The starting design is a 64-residue minibinder set against a DUF3168 domain-containing protein from Actinomycetes.

Target sequence: MTDRFDTVLADLVRELREAGIGRVDWDPSRLIAPCAVVTLTELEPGTLDGDLTATWETVLIAPDLSRTASIRQLASLLGAALTVIDTDDRIRASSVSLPSSGQHRLPALIITHTTPVKGT

Starting binder sequence: QNFFFPYPIFFFFFDDDNGLLFVDPVTDNPEVEKVAEELRRAAKGKDPEKVEKALEKLFDLIQQ

Here is the predicted structure of the unmutated complex.
């Protein structure tokens, strides 16, 4: 059965936390690296009546440590995230900032995936 | 609107000033795509040394 997108988001956040990512949220203002941010980037009509396809980006963010230490943290975050997220898309690398926590130039990975959700 | 999330933050539009900002995506570089696939496979196979090596390659490529 297809859930509403707010339920899907809450479950995704919970599952990522249960997989061992200590800080996971949709609002980055509450986060300190290491962490994950779950964002909804698109809703589009699905193949079934009443269903939408939600596109999520889950951003894994390591603290700015030595290069080796930051990469090890990203690797750990990625391993945890992929126990929850099933995707065929490439994983993208980026540099991000968490200005509300004063952290800048943080190494990050972006996992894009889709789920069906209910609009009503 | 196509969105049903009950909070006004259901879209995160990231920029350098307000939240998460992503560096511009690396261009359609076939080597980035190859390394990204190596990374995905290594992570699903739970091979931490291969994950770390793929990450080093990937971050080296995006610095170019």
């Amino acid at each position: 059965m297809t859930d509403r997108f707010d339920t899907v988001l809450a479950d995704l956040v919970r599952e990522l936390r249960e997989a061992g990512i200590g800080r996971v949220d949709w609002d980055p203002s509450r986060l300190i690296a290491p962490c994950a941010v779950v964002t909804l980037t698109e809703l589009e009509p699905g193949t079934l009546d009443g269903d939408l396809t939600a596109t999520w980006e889950t951003v894994l963010i390591a603290p700015d440590l030595s290069r080796t230490a930051s990469i090890r943290q990203l690797a750990s975050l990625l391993g945890a995230a992929l126990t929850v997220i099933d995707t065929d898309d490439r994983i993208r690398a980026s540099s991000v900032s968490l200005p509300s926590s004063g952290q800048h130039r943080l190494p990050a990975l972006i996992i894009t995936h889709t789920t069906p959700v209910k609009g009503t | 609107q196509n969105f049903f999330f009950p909070y006004p933050i259901f879209f995160f539009f990231f920029d350098d000033d307000n939240g998460l900002l992503f560096v511009d995506p690396v261009t359609d570089n076939p080597e980035v795509e190859k390394v990204a696939e190596e990374l995905r496979r290594a992570a699903k196979g739970k091979d931490p040394e291969k994950v770390e090596k793929a990450l080093e390659k990937l971050f080296d490529l995006i610095q170019q």

The binder's second and third helices lay Leu39, Ala43, Leu55 and Phe59 on a nonpolar target surface that includes Ile71, Leu74, Leu78 and Ile91. A binder loop brings Leu20 and Phe22 against the target's strand residues Val59 and Val96. Binder Glu33, Lys44, Glu52 and Asp60 form salt bridges with target Arg90, Asp86, Arg72 and Arg67, respectively.

All structures and binding outcomes here are computed predictions, untested by experiment. Each step mutates the parent sequence, meaning the best binder so far, and is judged against it.

Problem 1. Explain briefly how N2S+I9L+L39I changes binding to the target.

Solution. It is predicted to erode binding severely. In the parent, Ile9 rests on target Trp26, Leu39 meets target Leu78 and Ile91, and Asn2 has no steady partner. The variant cannot be placed reliably. Swapping leucine and isoleucine preserves greasiness but moves a branch point, so shape may matter, though no single mutation can be blamed.

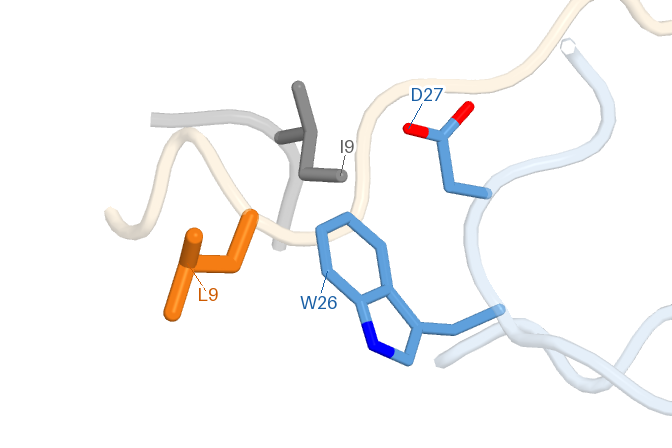
I9L is shown near target Trp26 and Asp27, with the old side chain gray, the new one orange and target residues blue. Here and below, any dashes link polar atoms that lie close in one sampled model; a bond that most other predictions lack is treated as absent in the text.

Problem 2. Does K44W weaken binding?

Solution. Yes, it is predicted to. Binder Lys44 gives up its salt bridge with target Asp86, and the tryptophan only grazes target Thr87. The binder also shifts, taking its Ile9 off target Trp26.

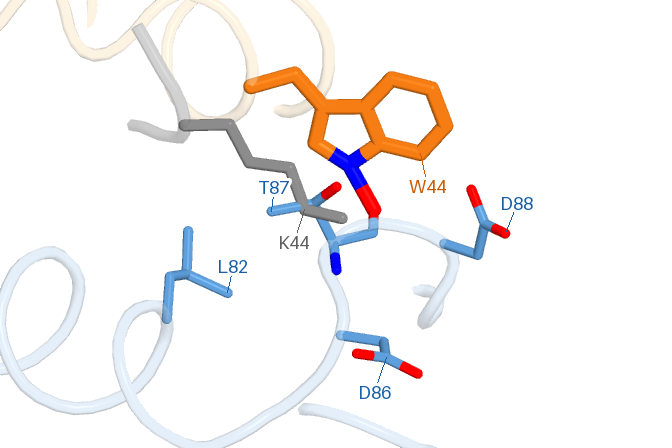
K44W is shown with target Leu82, Asp86, Thr87 and Asp88.

Problem 3. Is K44I worth making in the binder?

Solution. Not for binding; little change is expected, and the parent stays. The isoleucine just brushes target Leu82. Again the salt bridge and the binder's Ile9 contact disappear as the pose shifts, but binder Val23 gains target Arg105. The bridge thus seems dispensable, and tryptophan's bulk may better explain the previous loss.

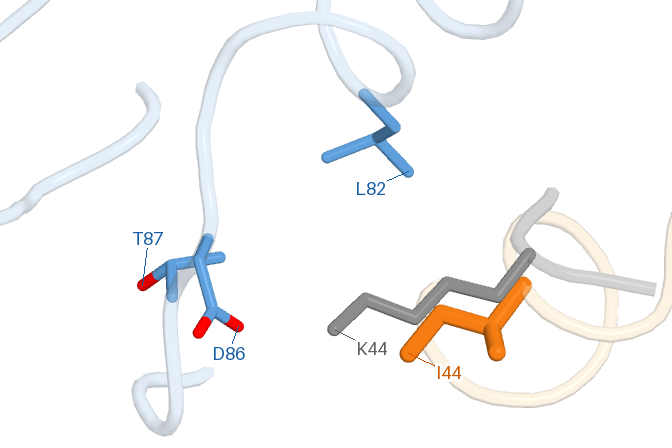
K44I is shown with target Leu82, Asp86 and Thr87.

Problem 4. Should F11S+D60Y+I62L be considered a gain-of-binding variant?

Solution. No, it loses predicted binding. Binder Tyr60 only skims target Arg67, where aspartate forms a salt bridge, and binder Leu62 keeps target Ala93 but loses Ser94. Position 11 has no steady contact either way. These losses plausibly outweigh a new contact between binder Phe5 and target Trp26.

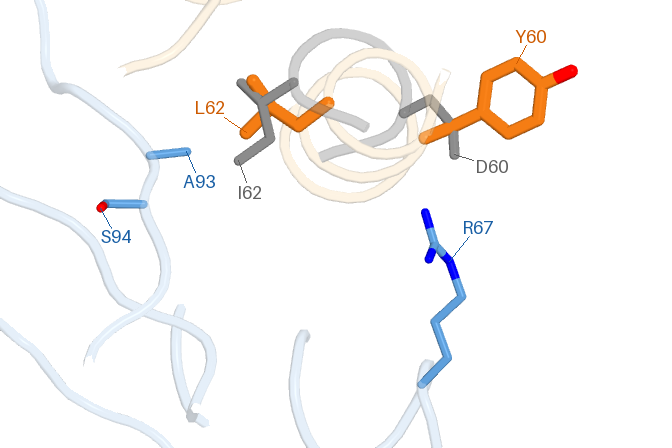
D60Y and I62L are shown with target Arg67, Ala93 and Ser94.

Problem 5. Does the L55R variant hold onto the target as well as before?

Solution. No, it is predicted to hold on far less well. Binder Leu55 nestles among target Ile71, Leu74, Ala75 and Leu109, whereas the arginine variant finds no dependable pose. Burying a charge in this nonpolar pocket is the likely cost.

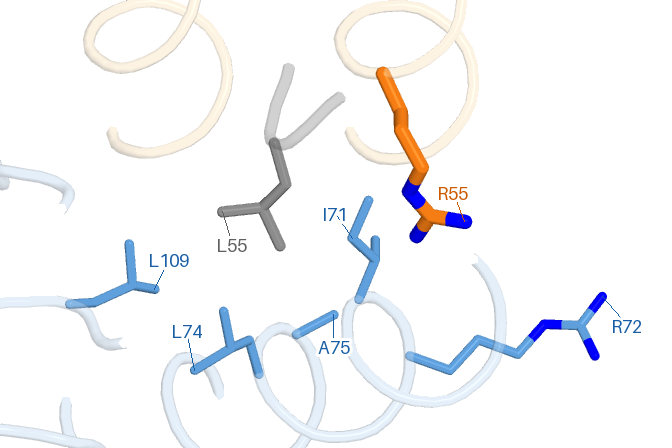
L55R, laid onto the parent's pose, is shown with target Ile71, Leu74, Ala75 and Leu109.

Problem 6. Would F10V+D17E+A43I be a stronger or a weaker candidate for binding?

Solution. Much weaker, the prediction suggests. Binder Phe10 and Asp17 lightly touch target Leu40 and Pro99, while binder Ala43 sits against target Leu78. The variant has no trustworthy placement. Isoleucine may crowd a space suited to alanine, but that mutation is not tested alone.

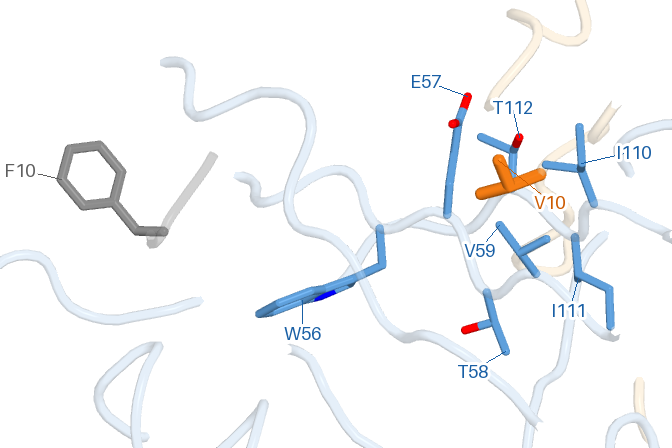
F10V, laid onto the parent's pose, is shown near target Trp56, Val59 and Ile110.

Problem 7. How does V23L change binding?

Solution. It boosts predicted binding, and V23L enters the parent sequence. Binder Val23 lies against target Ser95 and shares a backbone hydrogen bond with it; Leu23 instead leans on target Val96. Reaching a nonpolar partner with a longer side chain may account for the gain.

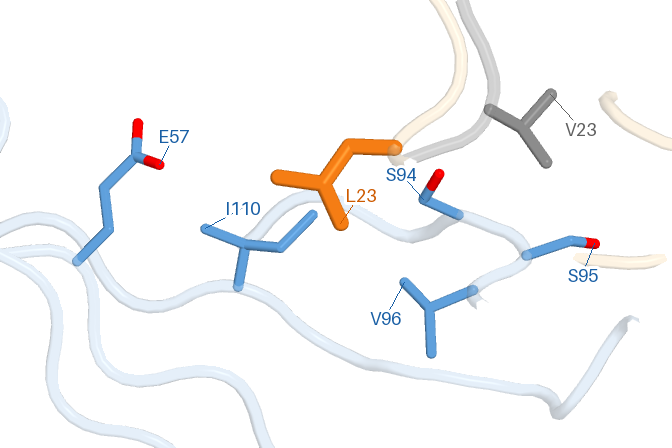
V23L is shown near target Ser95, Val96 and Ile110, with the old binder laid onto the new pose.

Problem 8. Does L20R+A43S+E56L weaken binding?

Solution. Yes, the predicted loss is large. The parent's Leu20 and Ala43 contact target Pro28 and Leu78, while its Glu56 meets target Ile71 and has a backbone hydrogen bond with Arg67. No convincing pose remains. Making two nonpolar contacts polar could be responsible, as could losing the glutamate.

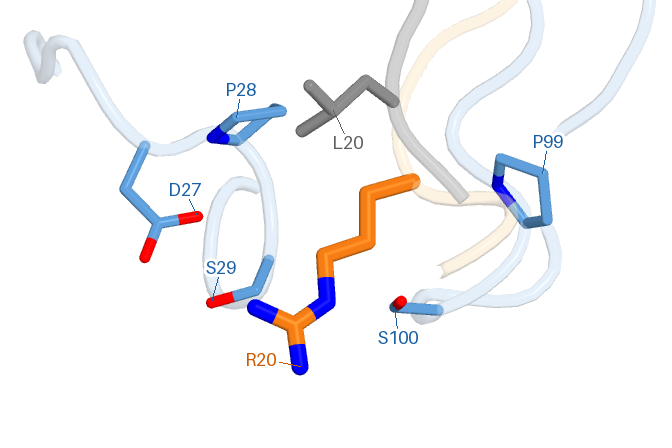
L20R is shown near target Asp27, Pro28, Ser29 and Pro99.

Problem 9. Consider F12M+L39R+I62V for the binder. Is it worth it?

Solution. Probably not; binding is predicted to fall sharply. In the parent, Phe12 touches target Asp27, Leu39 lies on target Leu78 and Ile91, and Ile62 covers target Ala93 and Ser94. The variant's position is uncertain. Arginine facing a greasy patch is a reasonable suspect, though unproven.

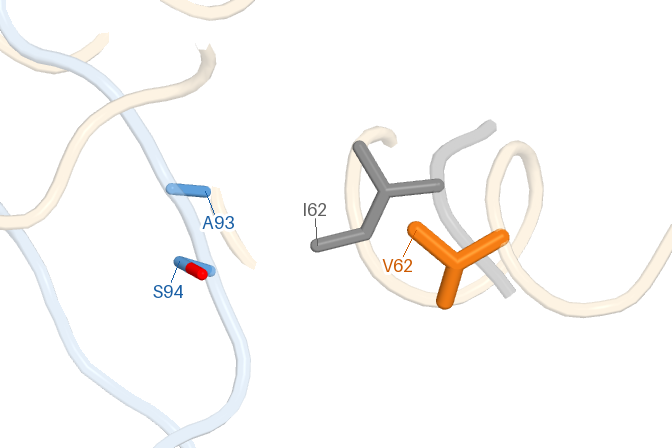
I62V, laid onto the parent's pose, is shown with target Ala93 and Ser94.

Problem 10. Does F13Y+L23I+K44R count as a gain-of-binding variant?

Solution. No, computed binding drops steeply. The parent uses Phe13 against target Thr39 and Leu40, Leu23 against target Val96, and Lys44 for polar bonds to target Asp86 and Thr87. Each mutation is conservative, yet together they leave no reliable pose. The contacts do not reveal why.

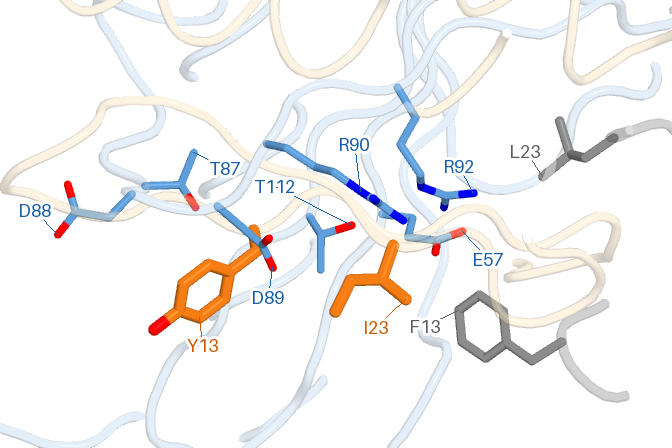
F13Y and L23I, laid onto the parent's pose, are shown with target Glu57, Asp88, Arg90 and Arg92.

Problem 11. Does L21R+E33M+L39F hold the target as well as the parent sequence does?

Solution. No, its modelled hold is far poorer. Binder Leu21 only grazes target Val96 and Ser97, but Glu33 pairs with target Arg90 and Leu39 fits against target Leu78 and Ile91. The variant has no clear placement, perhaps because it both removes a charge pair and introduces a bulky ring.

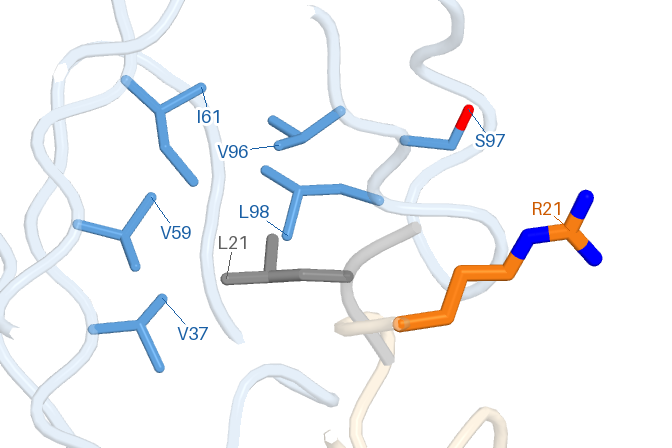
L21R, laid onto the parent's pose, is shown near target Val59, Val96, Ser97 and Leu98.

Problem 12. Would E37D make a stronger or a weaker binding candidate?

Solution. Weaker, according to the prediction. Neither acid at binder position 37 contacts the target steadily. Elsewhere, binder Ile9 and Leu20 leave target Phe5 and Pro28, while binder Lys44 gains a salt bridge with target Asp88. The effect seems indirect, possibly because aspartate suits a helix less well than glutamate.

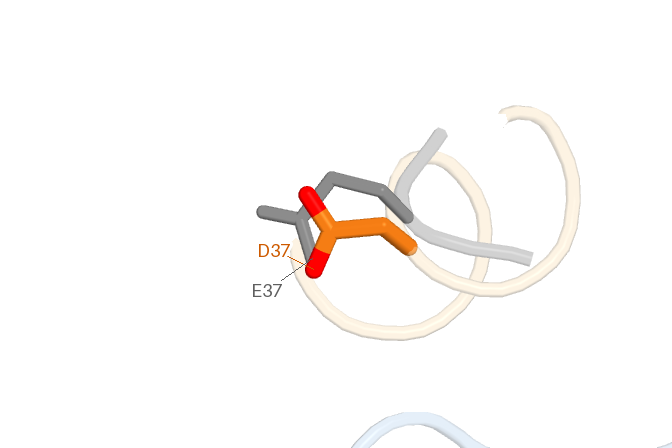
E37D is shown with no target residue close enough to draw.

Problem 13. Explain briefly what E33Q does to binding.

Solution. It greatly erodes predicted binding. Glutamine is about the size of binder Glu33 but lacks the charge for its salt bridge with target Arg90, and the variant cannot be positioned with confidence. This parent appears to depend on that pairing.

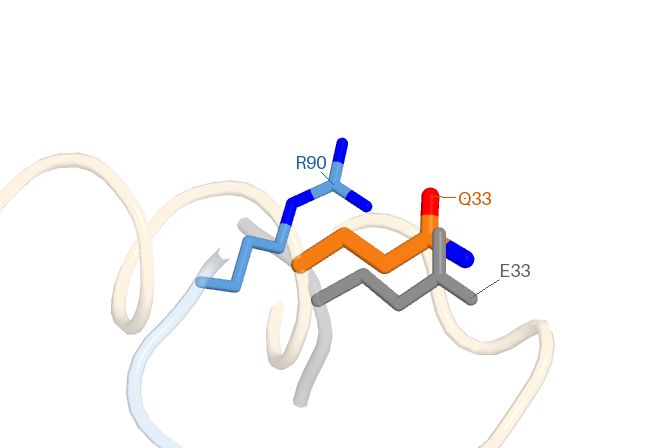
E33Q is shown with target Arg90.

Problem 14. Is binding weakened by N2R+L20M+L39S?

Solution. Yes, heavily so in the prediction. Binder Asn2 has no steady partner, Leu20 touches target Pro28, and Leu39 covers target Leu78 and Ile91. No credible pose emerges. A small, polar serine may leave that last patch uncovered, although the other mutations could contribute.

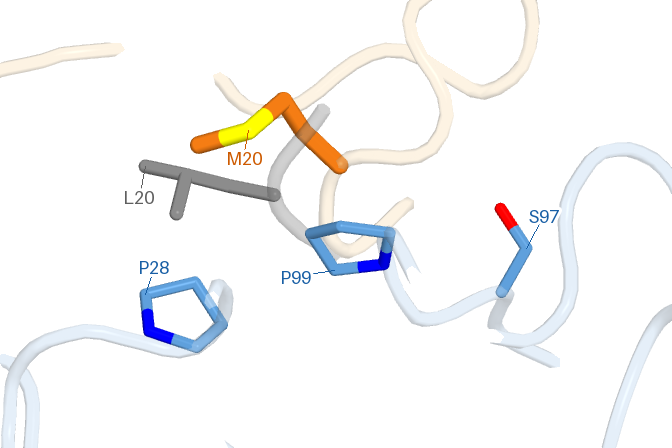
L20M is shown with target Pro28, Ser97 and Pro99.

Problem 15. Is N2P+F13Y+L21Y worth adopting?

Solution. Probably not; a large fall in binding is predicted. Binder Tyr21 turns a glancing contact into packing against target Ser97 and Pro99, plus a backbone hydrogen bond with Ser97. However, binder Tyr13 loses target Thr39 and scarcely reaches Leu40, and binder Ile9 and Leu23 leave target Phe5 and Val96. Position 2 stays unengaged. The scattered losses apparently outweigh the local gain.

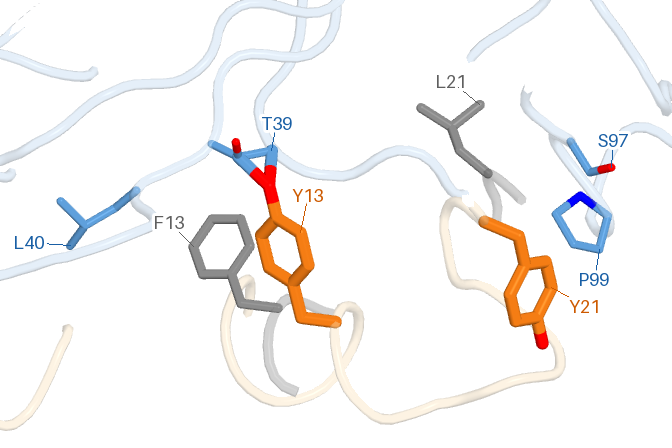
F13Y and L21Y are shown with target Thr39, Leu40, Ser97 and Pro99, the old binder laid onto the new pose.

Problem 16. Should D24E+A36G+R40L be considered a gain-of-binding variant?

Solution. Yes, it gains predicted binding, and all three mutations join V23L in the parent sequence. Where binder Arg40 meets only target Ile91, Leu40 also reaches target Leu82, Thr87 and Asp88. Binder Gly36 replaces alanine's faint contacts with a backbone hydrogen bond to target Ile91, while binder Glu24 loses aspartate's hydrogen bonds to target Ser94 and Ser95.

Elsewhere in the binder, Glu37 gains target Arg90, Lys44 switches from target Asp86 to Asp88, and Phe13 leaves target Leu40. Glycine may let the helix approach while leucine fills a nonpolar patch, but their contributions cannot be separated.

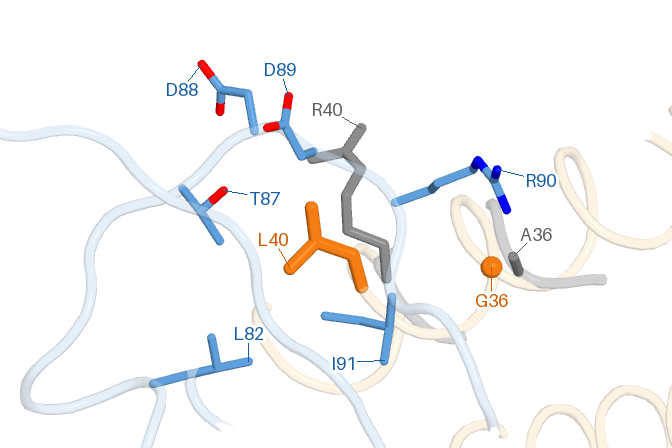
A36G and R40L are shown with target Leu82, Thr87, Asp88 and Ile91.

Problem 17. Does F13Y+V32L+L55I hold onto the target as well as before?

Solution. Yes, about as well in the prediction, and the parent is kept. Binder Ile55 retains leucine's target partners, Ile71, Leu74, Ala75 and Leu109, suggesting that the pocket accepts either shape. Binder position 13 remains unengaged, position 32 still just brushes target Arg90, and contacts elsewhere show mixed gains and losses.

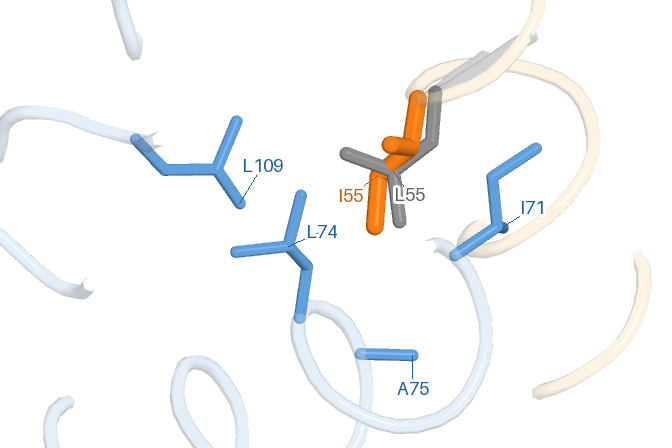
L55I is shown with target Ile71, Leu74, Ala75 and Leu109.

Problem 18. Would E33I be a stronger or a weaker candidate for binding?

Solution. Neither; it is modelled as roughly equivalent and is not carried forward. Isoleucine lies against target Arg90 as binder Glu33 does, though binder Leu23 loses its packing with target Ser95. In this parent Glu33 no longer forms a salt bridge, which may explain why losing its charge costs less than in step 13.

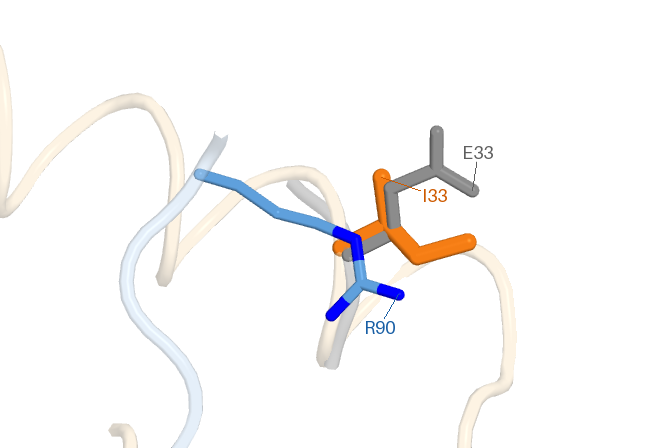
E33I is shown with target Arg90.

Problem 19. How does L23Q+L39F+D60Q change binding?

Solution. It is predicted to erode binding severely. The parent's Leu23 packs and pairs backbones with target Ser95, its Leu39 meets target Leu78 and Ile91, and its Asp60 bridges to target Arg67. The variant lacks a dependable pose, plausibly because three separate contact sites are disturbed together.

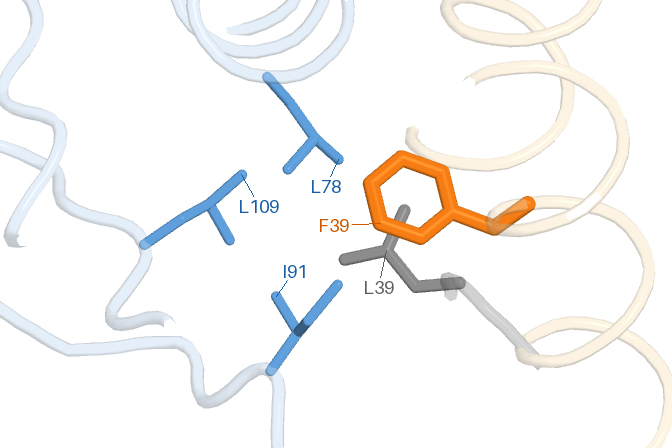
L39F is shown with target Leu78, Ile91 and Leu109.

The best design overall is V23L+D24E+A36G+R40L, from step 16. Its interface is confidently modelled, and its predicted binding is far better than that of the starting design.

Final binder sequence: QNFFFPYPIFFFFFDDDNGLLFLEPVTDNPEVEKVGEELLRAAKGKDPEKVEKALEKLFDLIQQ

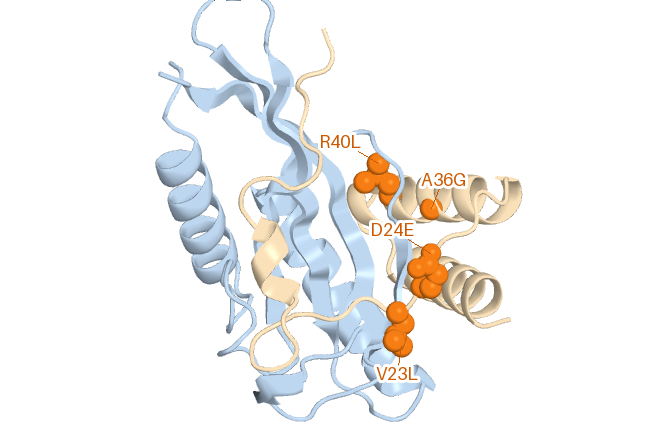
The final complex is shown with the target pale blue, the binder pale orange and side chains that differ from the start as orange spheres.

The predictions favor a binder that covers the target's nonpolar surface with aliphatic side chains: leucine or isoleucine at 55 by target Leu74 and Leu109, and leucine at 39 by target Leu78 and Ile91. Binder Leu40 and Gly36, favored together with Glu24, extend that coverage. In the binder's loop, leucine is preferred to valine at 23, while Leu20 and Phe22 cover target Val59 and Val96. Binder Phe22 and Phe59 both pack broadly, but alternatives are untested.

The predictions argue against arginine at binder position 55, tryptophan at 44 and aspartate at 37. They favor keeping Glu33 while it forms a salt bridge with target Arg90 and, less certainly, Asp60 opposite target Arg67. Every variant replacing binder Leu20, Leu39 or Ala43 fares far worse, always alongside other mutations, so the cautious choice is to keep both leucines and the small alanine.